Designing a nanobody against phosphosulfolactate synthase

The surface of phosphosulfolactate synthase covered by this nanobody consisted of a helix bearing a methionine and two neighboring acidic residues, together with adjoining loops and parts of nearby helices.

Target sequence: MTGSFLDLPQRGGKPRERGLTHVLDRGLSLAQVDGLIEVAGDAVDIVKLGWGTAVVTQNLEAKLARYRDHGIPVVLGGTLTELAIAQERVEGLVAWLRELGIAHVEISDGTIRLPHERKLALIERLAADFTVLSEVGSKDAERIMAPYVWVEQIERELAAGAWKVIAEARESGTAGIYRADGEVRMGLIDEIAHAIPPQRLLFEAPQREQQVWFLRRFGIDVNLGNIAPDDVLSLETLRRGLRSDTADTAMPDAARDAAREERERR

Starting nanobody: QVQLQESGGGLVQPGGSLRLSCAASGDVSSILAMGWYRQSPGKQRELVATISRYGSTEHVYSVKGRFTISRENAKNAWYLQMNSLKPEDTGVYYCHAELDGEPDSWGQGTQVTVSS

Here is the predicted structure of the unmutated complex.
């Protein structure tokens, strides 16, 4: 057992129902995929091929086989699904996902104008064949959605068959559940979590400070998305209290006070 | 719309205490969370502490154990109790409100100076 001399927060084994690490693959080469799997594969629960990159990835089937051979589910980014909706090609997307052996689908509406009732019908349709991740939130940092709208959309999307609902943040973590400077909208998150069990949500948290915030607020089993491949191992240390930002979660009270004083000096 | 007014800043010696107050007026029922931010000389504004409508609090590690955010719903007032003040705590402190469906609201700021 690695590090057995320490009392660390326990992590469930894969496949996980909670505490998901959802990785954003923006165009990794096979060597980079192999490297990620080699050092951190046990910490990766699902990989998203970002946006529409699957369409332009020359070695797509080889990449999918690498993730599949190591038991890592792949989902294609929601922008691709939105394009398929806009072009009236959803059944073409379904056929392509089946051909590729992909069992997960993401559906969002941040790029297109999609009436919510139509989104719900599409979620229901897709859930018949796939594990569905839906996405709620605006990619526009200037647009503010009221919390009751977030809650209503999330509840209805879960009822339509979504496995998890992604709380939108953009790749950069600067919209949706965050302010433009990347700071968490704490009030919004607490309104959502008051109504929706956090294990049904996946919070996009591409920045370290965002990951720390969610871990401290909801614990090590919070579902976090859009994690950069290079940050997977670092995030695992945050979950286990093996990094200064969260080390006090693995310490006795006296040592916790000392660790806090050390952070104050920085 | 919500208007925020801070008070309680001032000059204090190291080790001393101050209590900042933030009074909210206007559509106070739209407030989802309140926060205190500070801007130290030569630095960007940073979060100090927040409290949500449901009472959840967050304090940055540099102030945890020394500062306490709280609220008094009957007065639509929020407070930052600052104890064991250090010179590093010097800066302008801003009250902040996260609002339901509207842009955030900020106070004008109150100066805190920790100096011997």
């Amino acid at each position: 057992m690695t590090g057995s001399f320490l009392d660390l927060p326990q992590r469930g084994g894969k496949p996980r129902e909670r505490g998901l690490t959802h990785v954003l693959d923006r165009g990794l080469s096979l060597a980079q995929v192999d490297g990620l799997i080699e050092v951190a594969g046990d910490a990766v629960d699902i990989v998203k091929l970002g946006w529409g990159t699957a369409v332009v990835t020359q070695n797509l089937e080889a990449k999918l086989a690498r993730y599949r051979d190591h038991g890592i589910p792949v989902v294609l980014g929601g922008t691709l699904t939105e394009l398929a909706i806009a072009q009236e090609r959803v059944e073409g997307l379904v056929a392509w996902l089946r051909e590729l052996g992909i069992a997960h689908v993401e559906i969002s509406d941040g790029t297109i104008r999609l009436p919510h009732e139509r989104k719900l019908a599409l979620i229901e349709r897709l859930a018949a064949d796939f594990t569905v991740l839906s996405e709620v939130g605006s990619k526009d940092a200037e647009r503010i959605m009221a919390p009751y709208v977030w809650v209503e959309q999330i509840e209805r999307e879960l009822a339509a068959g979504a496995w998890k609902v992604i709380a939108e943040a953009r790749e950069s973590g600067t919209a949706g559940i965050y302010r433009a400077d990347g700071e968490v909208r704490m009030g919004l998150i607490d309104e959502i979590a008051h109504a929706i069990p956090p294990q049904r949500l996946l919070f996009e948290a591409p920045q370290r400070e965002q990951q720390v915030w969610f871990l401290r607020r909801f614990g090590i089993d919070v579902n976090l998305g859009n994690i950069a491949p290079d940050d997977v191992l670092s995030l695992e240390t945050l979950r286990r209290g093996l990094r200064s930002d969260t080390a006090d979660t693995a310490m006795p009270d006296a040592a916790r006070d000392a660790a806090r004083e050390e952070r104050e000096r920085r | 719309q919500v208007q925020l007014q801070e008070s309680g800043g001032g000059l204090v010696q190291p080790g001393g205490s101050l209590r900042l107050s933030c009074a909210a007026s206007g559509d106070v029922s739209s407030i989802l969370a309140m926060g205190w931010y500070r801007q130290s000389p030569g630095k960007q504004r940073e979060l100090v502490a927040t409290i949500s409508r449901y009472g959840s609090t967050e304090h940055v590690y540099s102030v945890k154990g020394r500062f306490t955010i709280s609220r008094e719903n009957a007065k639509n007032a929020w407070y930052l109790q600052m104890n064991s003040l250090k010179p590093e705590d010097t800066g302008v402190y801003y009250c902040h409100a996260e609002l339901d469906g509207e842009p955030d609201s900020w106070g004008q700021g109150t100066q805190v100076t920790v100096s011997s």

All structures and binding effects described here came from prediction, so they are plausible estimates rather than measurements. Residues are numbered sequentially along each chain, not by an antibody scheme. Each design was made from the baseline, the best design up to that point, and compared with it.

1. D100S, in CDR3, was predicted to stabilize the complex and entered the baseline. Aspartate and serine alike only grazed target A146 and P147, while framework Y61 lost its hydrogen bond and packing with target R216. These contacts did not explain the gain, though a neutral side chain may be easier to accommodate than a charge beside two nonpolar residues.

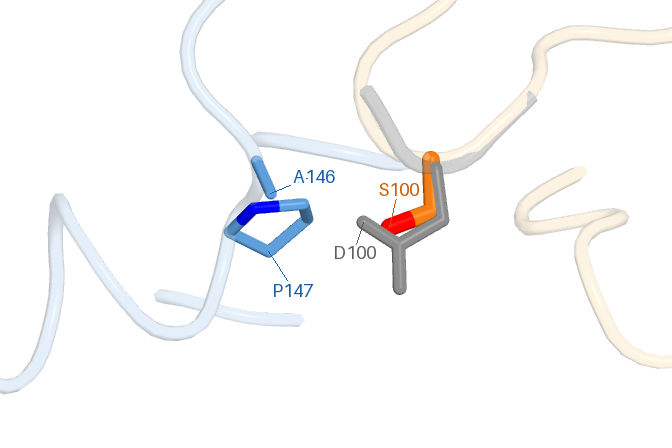
D100S beside target A146 and P147, with the old side chain in gray, the new one in orange and target residues in blue. Here and below, any dashes link polar atoms that lie close in one sampled model; a bond that most other predictions lack is treated as absent in the text.

2. Y54R, in CDR2, came out far behind in the prediction. The tyrosine had rested against target D190, E191 and H194 and formed a hydrogen bond to E191. Arginine might seem a natural partner for this acidic patch, but the variant could not be placed reliably on the target, suggesting that opposite charge was no substitute for the ring's fit.

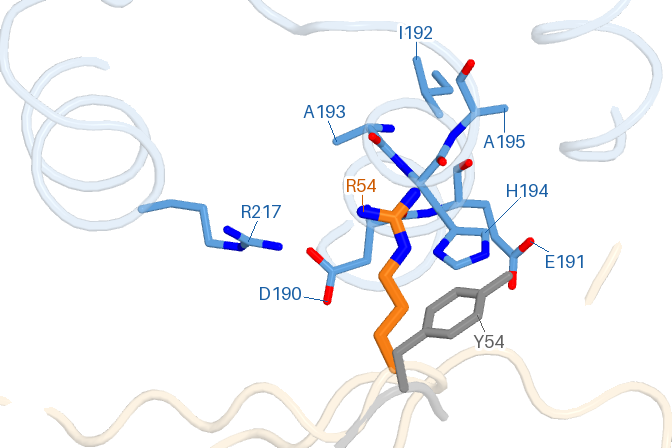
Y54R laid onto the baseline pose, near target D190, E191, H194 and R217.

3. With S56I, also in CDR2, the design came out ahead in the prediction and became the baseline. Both side chains made only marginal contact with target D190 and R217. Nearby, binder R53 gained packing against target E191 and binder S52 lost its packing against target D190, so the benefit may have come from a small adjustment of the loop.

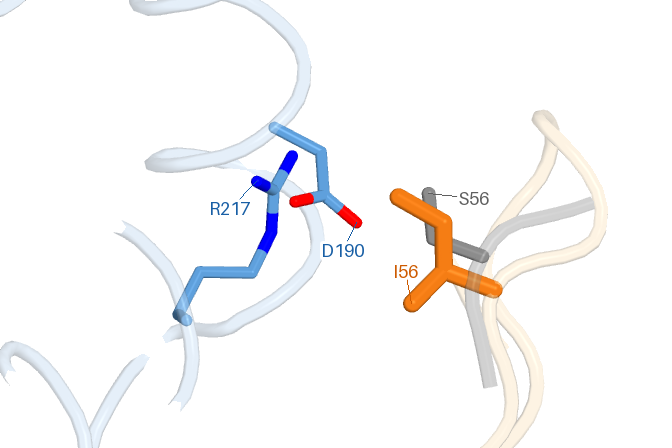
S56I with target D190 and R217.

4. The CDR3 change E98T was predicted to destabilize the complex severely. The glutamate had formed a salt bridge with target R179, lain against R185 and G187, and made hydrogen bonds to the backbone of M186, G187 and L188. No dependable binding arrangement emerged with threonine. A carboxylate suits the exposed backbone NH groups at the start of a helix, and short, neutral threonine probably could replace neither those bonds nor the salt bridge.

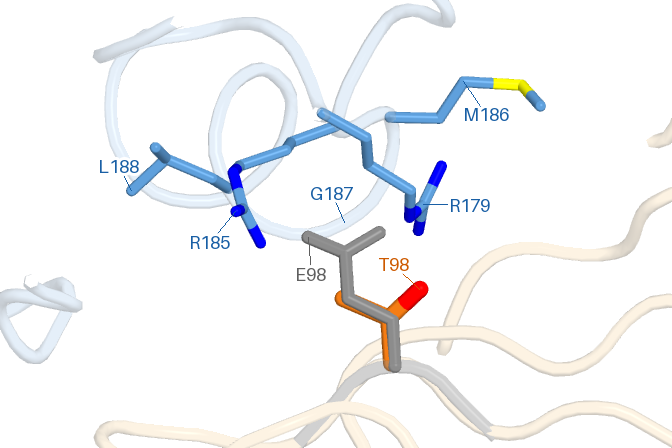
E98T superimposed on the baseline pose, with target R179 and R185 through L188.

5. G101V, in CDR3, fell behind the baseline in the prediction. Glycine had skimmed the target from I144 through P147, whereas valine brushed only I144. Binder S100 gained packing on target P147, but binder R53 lost it on target E191. The loop may have needed glycine's small size or backbone freedom.

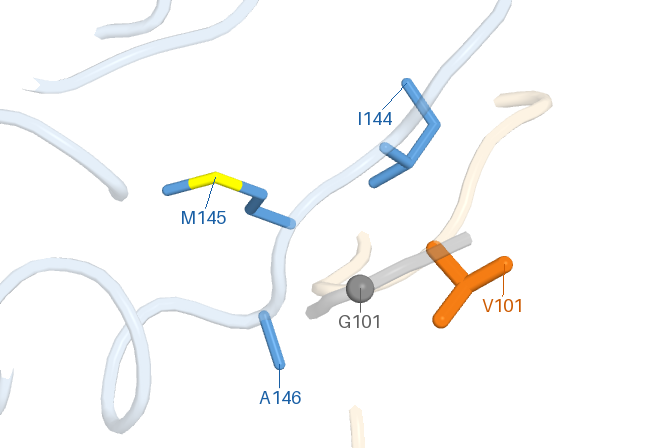
G101V next to target I144, M145 and A146.

6. Y54K brought a large predicted destabilization of the complex. The tyrosine's contacts with target D190, E191 and H194 were given up, and the nanobody's position became uncertain. As with arginine, a flexible, positively charged chain appeared to be a poor replacement for the ring.

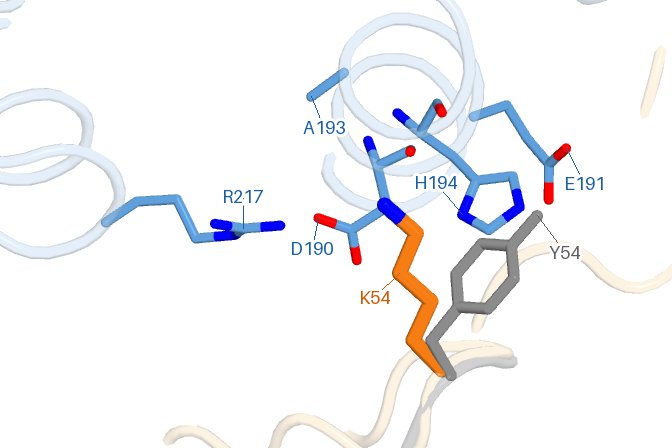
Y54K placed on the baseline pose, near target D190, E191, H194 and R217.

7. S100D, which restored the starting residue, came out behind in the prediction, so serine stayed. Contact with target A146 and P147 was faint either way and offered no explanation. The result nevertheless agreed with design 1, showing that the preference for serine held with I56 present in the binder.

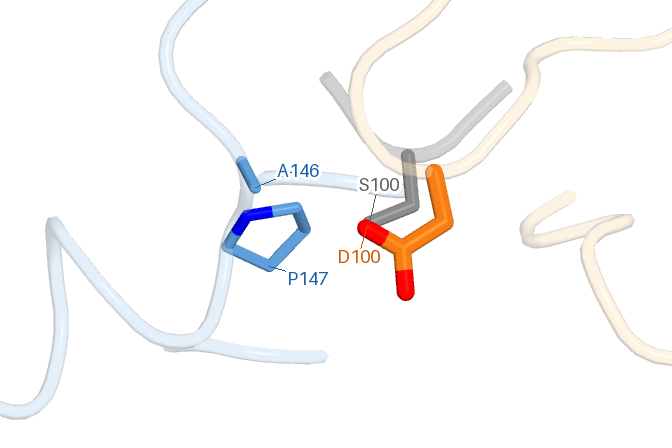
S100D alongside target A146 and P147.

8. Y54T was predicted to destabilize the complex. Threonine just reached target D190 and kept neither the packing against E191 and H194 nor the hydrogen bond. Binder R53 also lost its packing on target E191. The smaller residue had a hydroxyl, but apparently lacked the length to use it as tyrosine had.

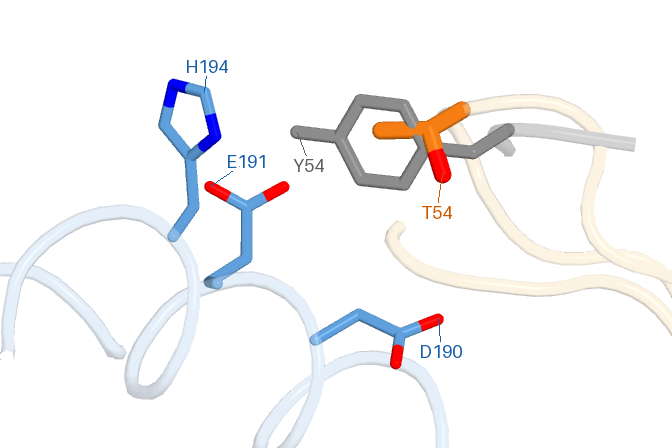
Y54T facing target D190, E191 and H194.

9. L32I, in CDR1, came out about level in the prediction and was not adopted. Isoleucine preserved leucine's packing against target G187 and E191 but not P147. Binder S52 gained packing on target D190 as binder R53 lost it on target E191, and these small differences may have cancelled.

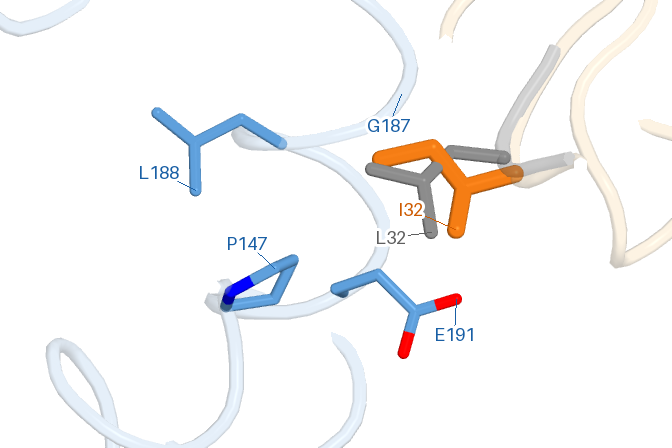
L32I among target P147, G187, L188 and E191.

10. The prediction put P103Y, in CDR3, behind the baseline. Both residues sat against target I144, so the larger ring found no new partner and the contacts left the loss unexplained. Proline's rigidity may have helped to shape the loop.

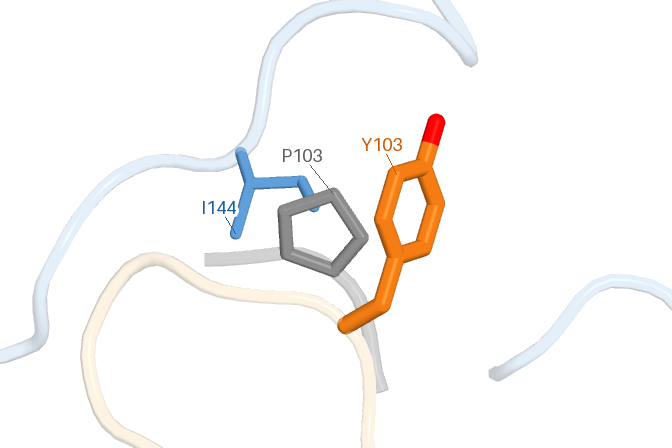
P103Y beside target I144.

11. For E58V, in CDR2, the predicted effect was to destabilize the complex. Glutamate had made a hydrogen bond to target W213, while valine had no persistent contact, and binder Y54 lost its packing on target D190. New packing of binder L47 on target M186 and binder S52 on target D190 seemingly did not compensate.

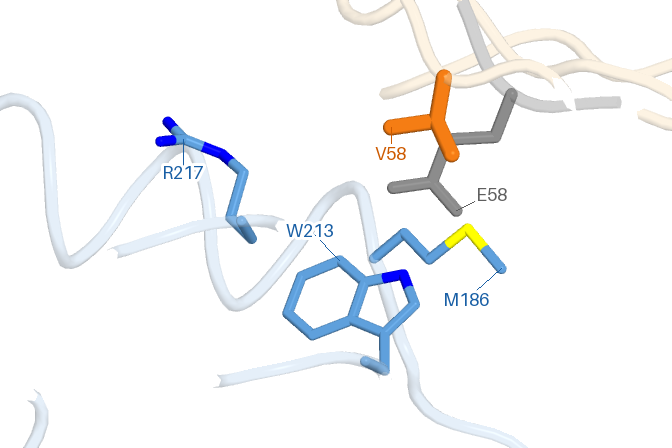
E58V with target M186, W213 and R217.

12. R53Y, in CDR2, came out behind in the prediction. Arginine had both lain against target E191 and formed a salt bridge with it, but tyrosine hardly met that residue. Binder S52 and I56 gained packing on target D190, which suggested that the lost charge pair was worth more than the added contact.

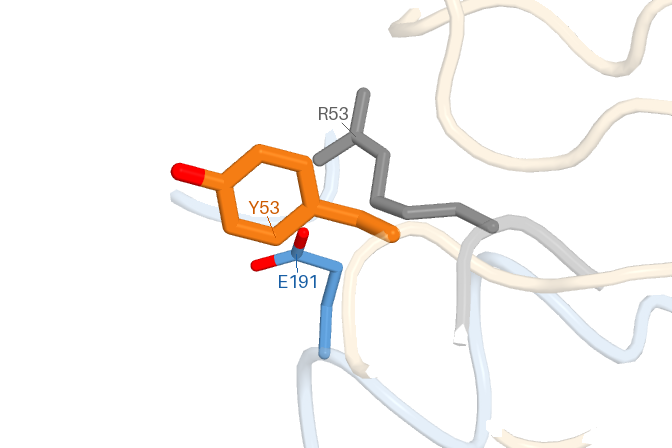
R53Y opposite target E191.

13. Removing the side chain with Y54G was predicted to destabilize the complex. Glycine held none of the contacts with target D190, E191 and H194, the nanobody shifted on the surface, and binder R53 lost its packing on target E191. The ring thus seemed to help position the binder as well as cover the helix.

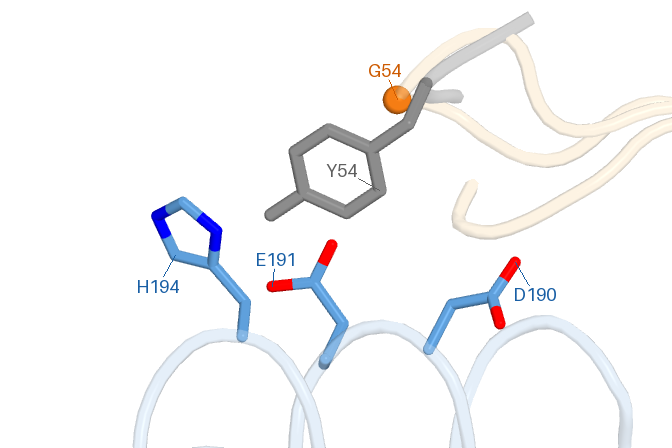
Y54G with target D190, E191 and H194.

14. S52T, in CDR2, came out ahead in the prediction and was kept. Threonine retained serine's hydrogen bond to target D190 and added packing against M186 and D190. Binder I56 also settled against target D190 and binder E58 against target M186, although binder R53 lost its packing on target E191. The extra methyl group probably filled a small space without sacrificing the hydroxyl's bond.

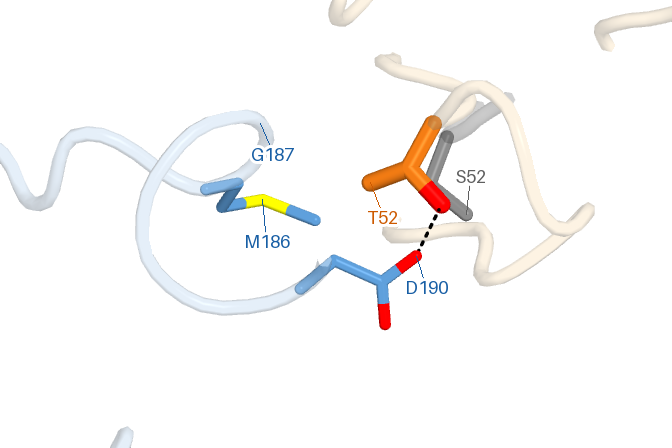
S52T near target M186, G187 and D190.

The best design overall carried S52T/S56I/D100S. It came out far ahead of the starting nanobody in the prediction, with moderate confidence in its modelled interface.

Final nanobody: QVQLQESGGGLVQPGGSLRLSCAASGDVSSILAMGWYRQSPGKQRELVATITRYGITEHVYSVKGRFTISRENAKNAWYLQMNSLKPEDTGVYYCHAELSGEPDSWGQGTQVTVSS

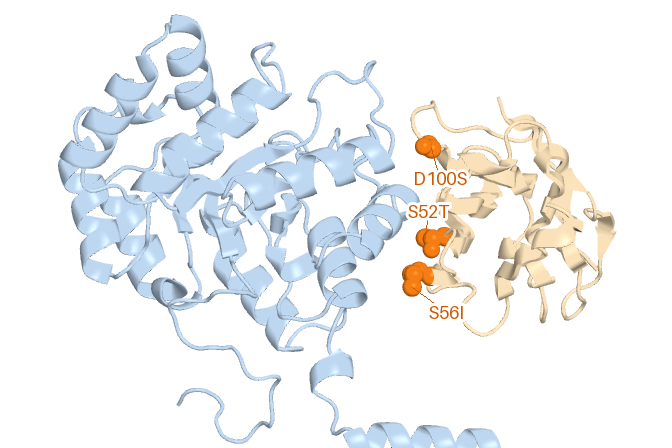
The whole final complex, with the target in pale blue, the binder in pale orange and the side chains of S52T/S56I/D100S as orange spheres.

The predictions favored a binder that held the target helix from M186 to H194 in two places. At its start, binder position 98 called for glutamate, which reached both the target backbone and R179. Along its acidic face, CDR2 did best with tyrosine at 54 for packing and hydrogen bonding, arginine at 53 to pair with target E191, and threonine at 52 to meet target M186 and D190. Isoleucine at 56 and glutamate at 58 were preferred beside them, while either leucine or isoleucine served at 32. Binder Y37, T50 and D104 contacted target E183, M186 and R179, respectively, but were never varied.

Beside the nonpolar target stretch from I144 to P147, the predictions favored compact, uncharged CDR3 residues: S100, G101 and P103. They argued against aspartate at 100, added bulk at 101 or 103, short neutral replacements for E58 or E98, and giving up the salt bridge at 53. At 54, smaller residues were disfavored and positively charged ones much more so, despite the acidic surface opposite.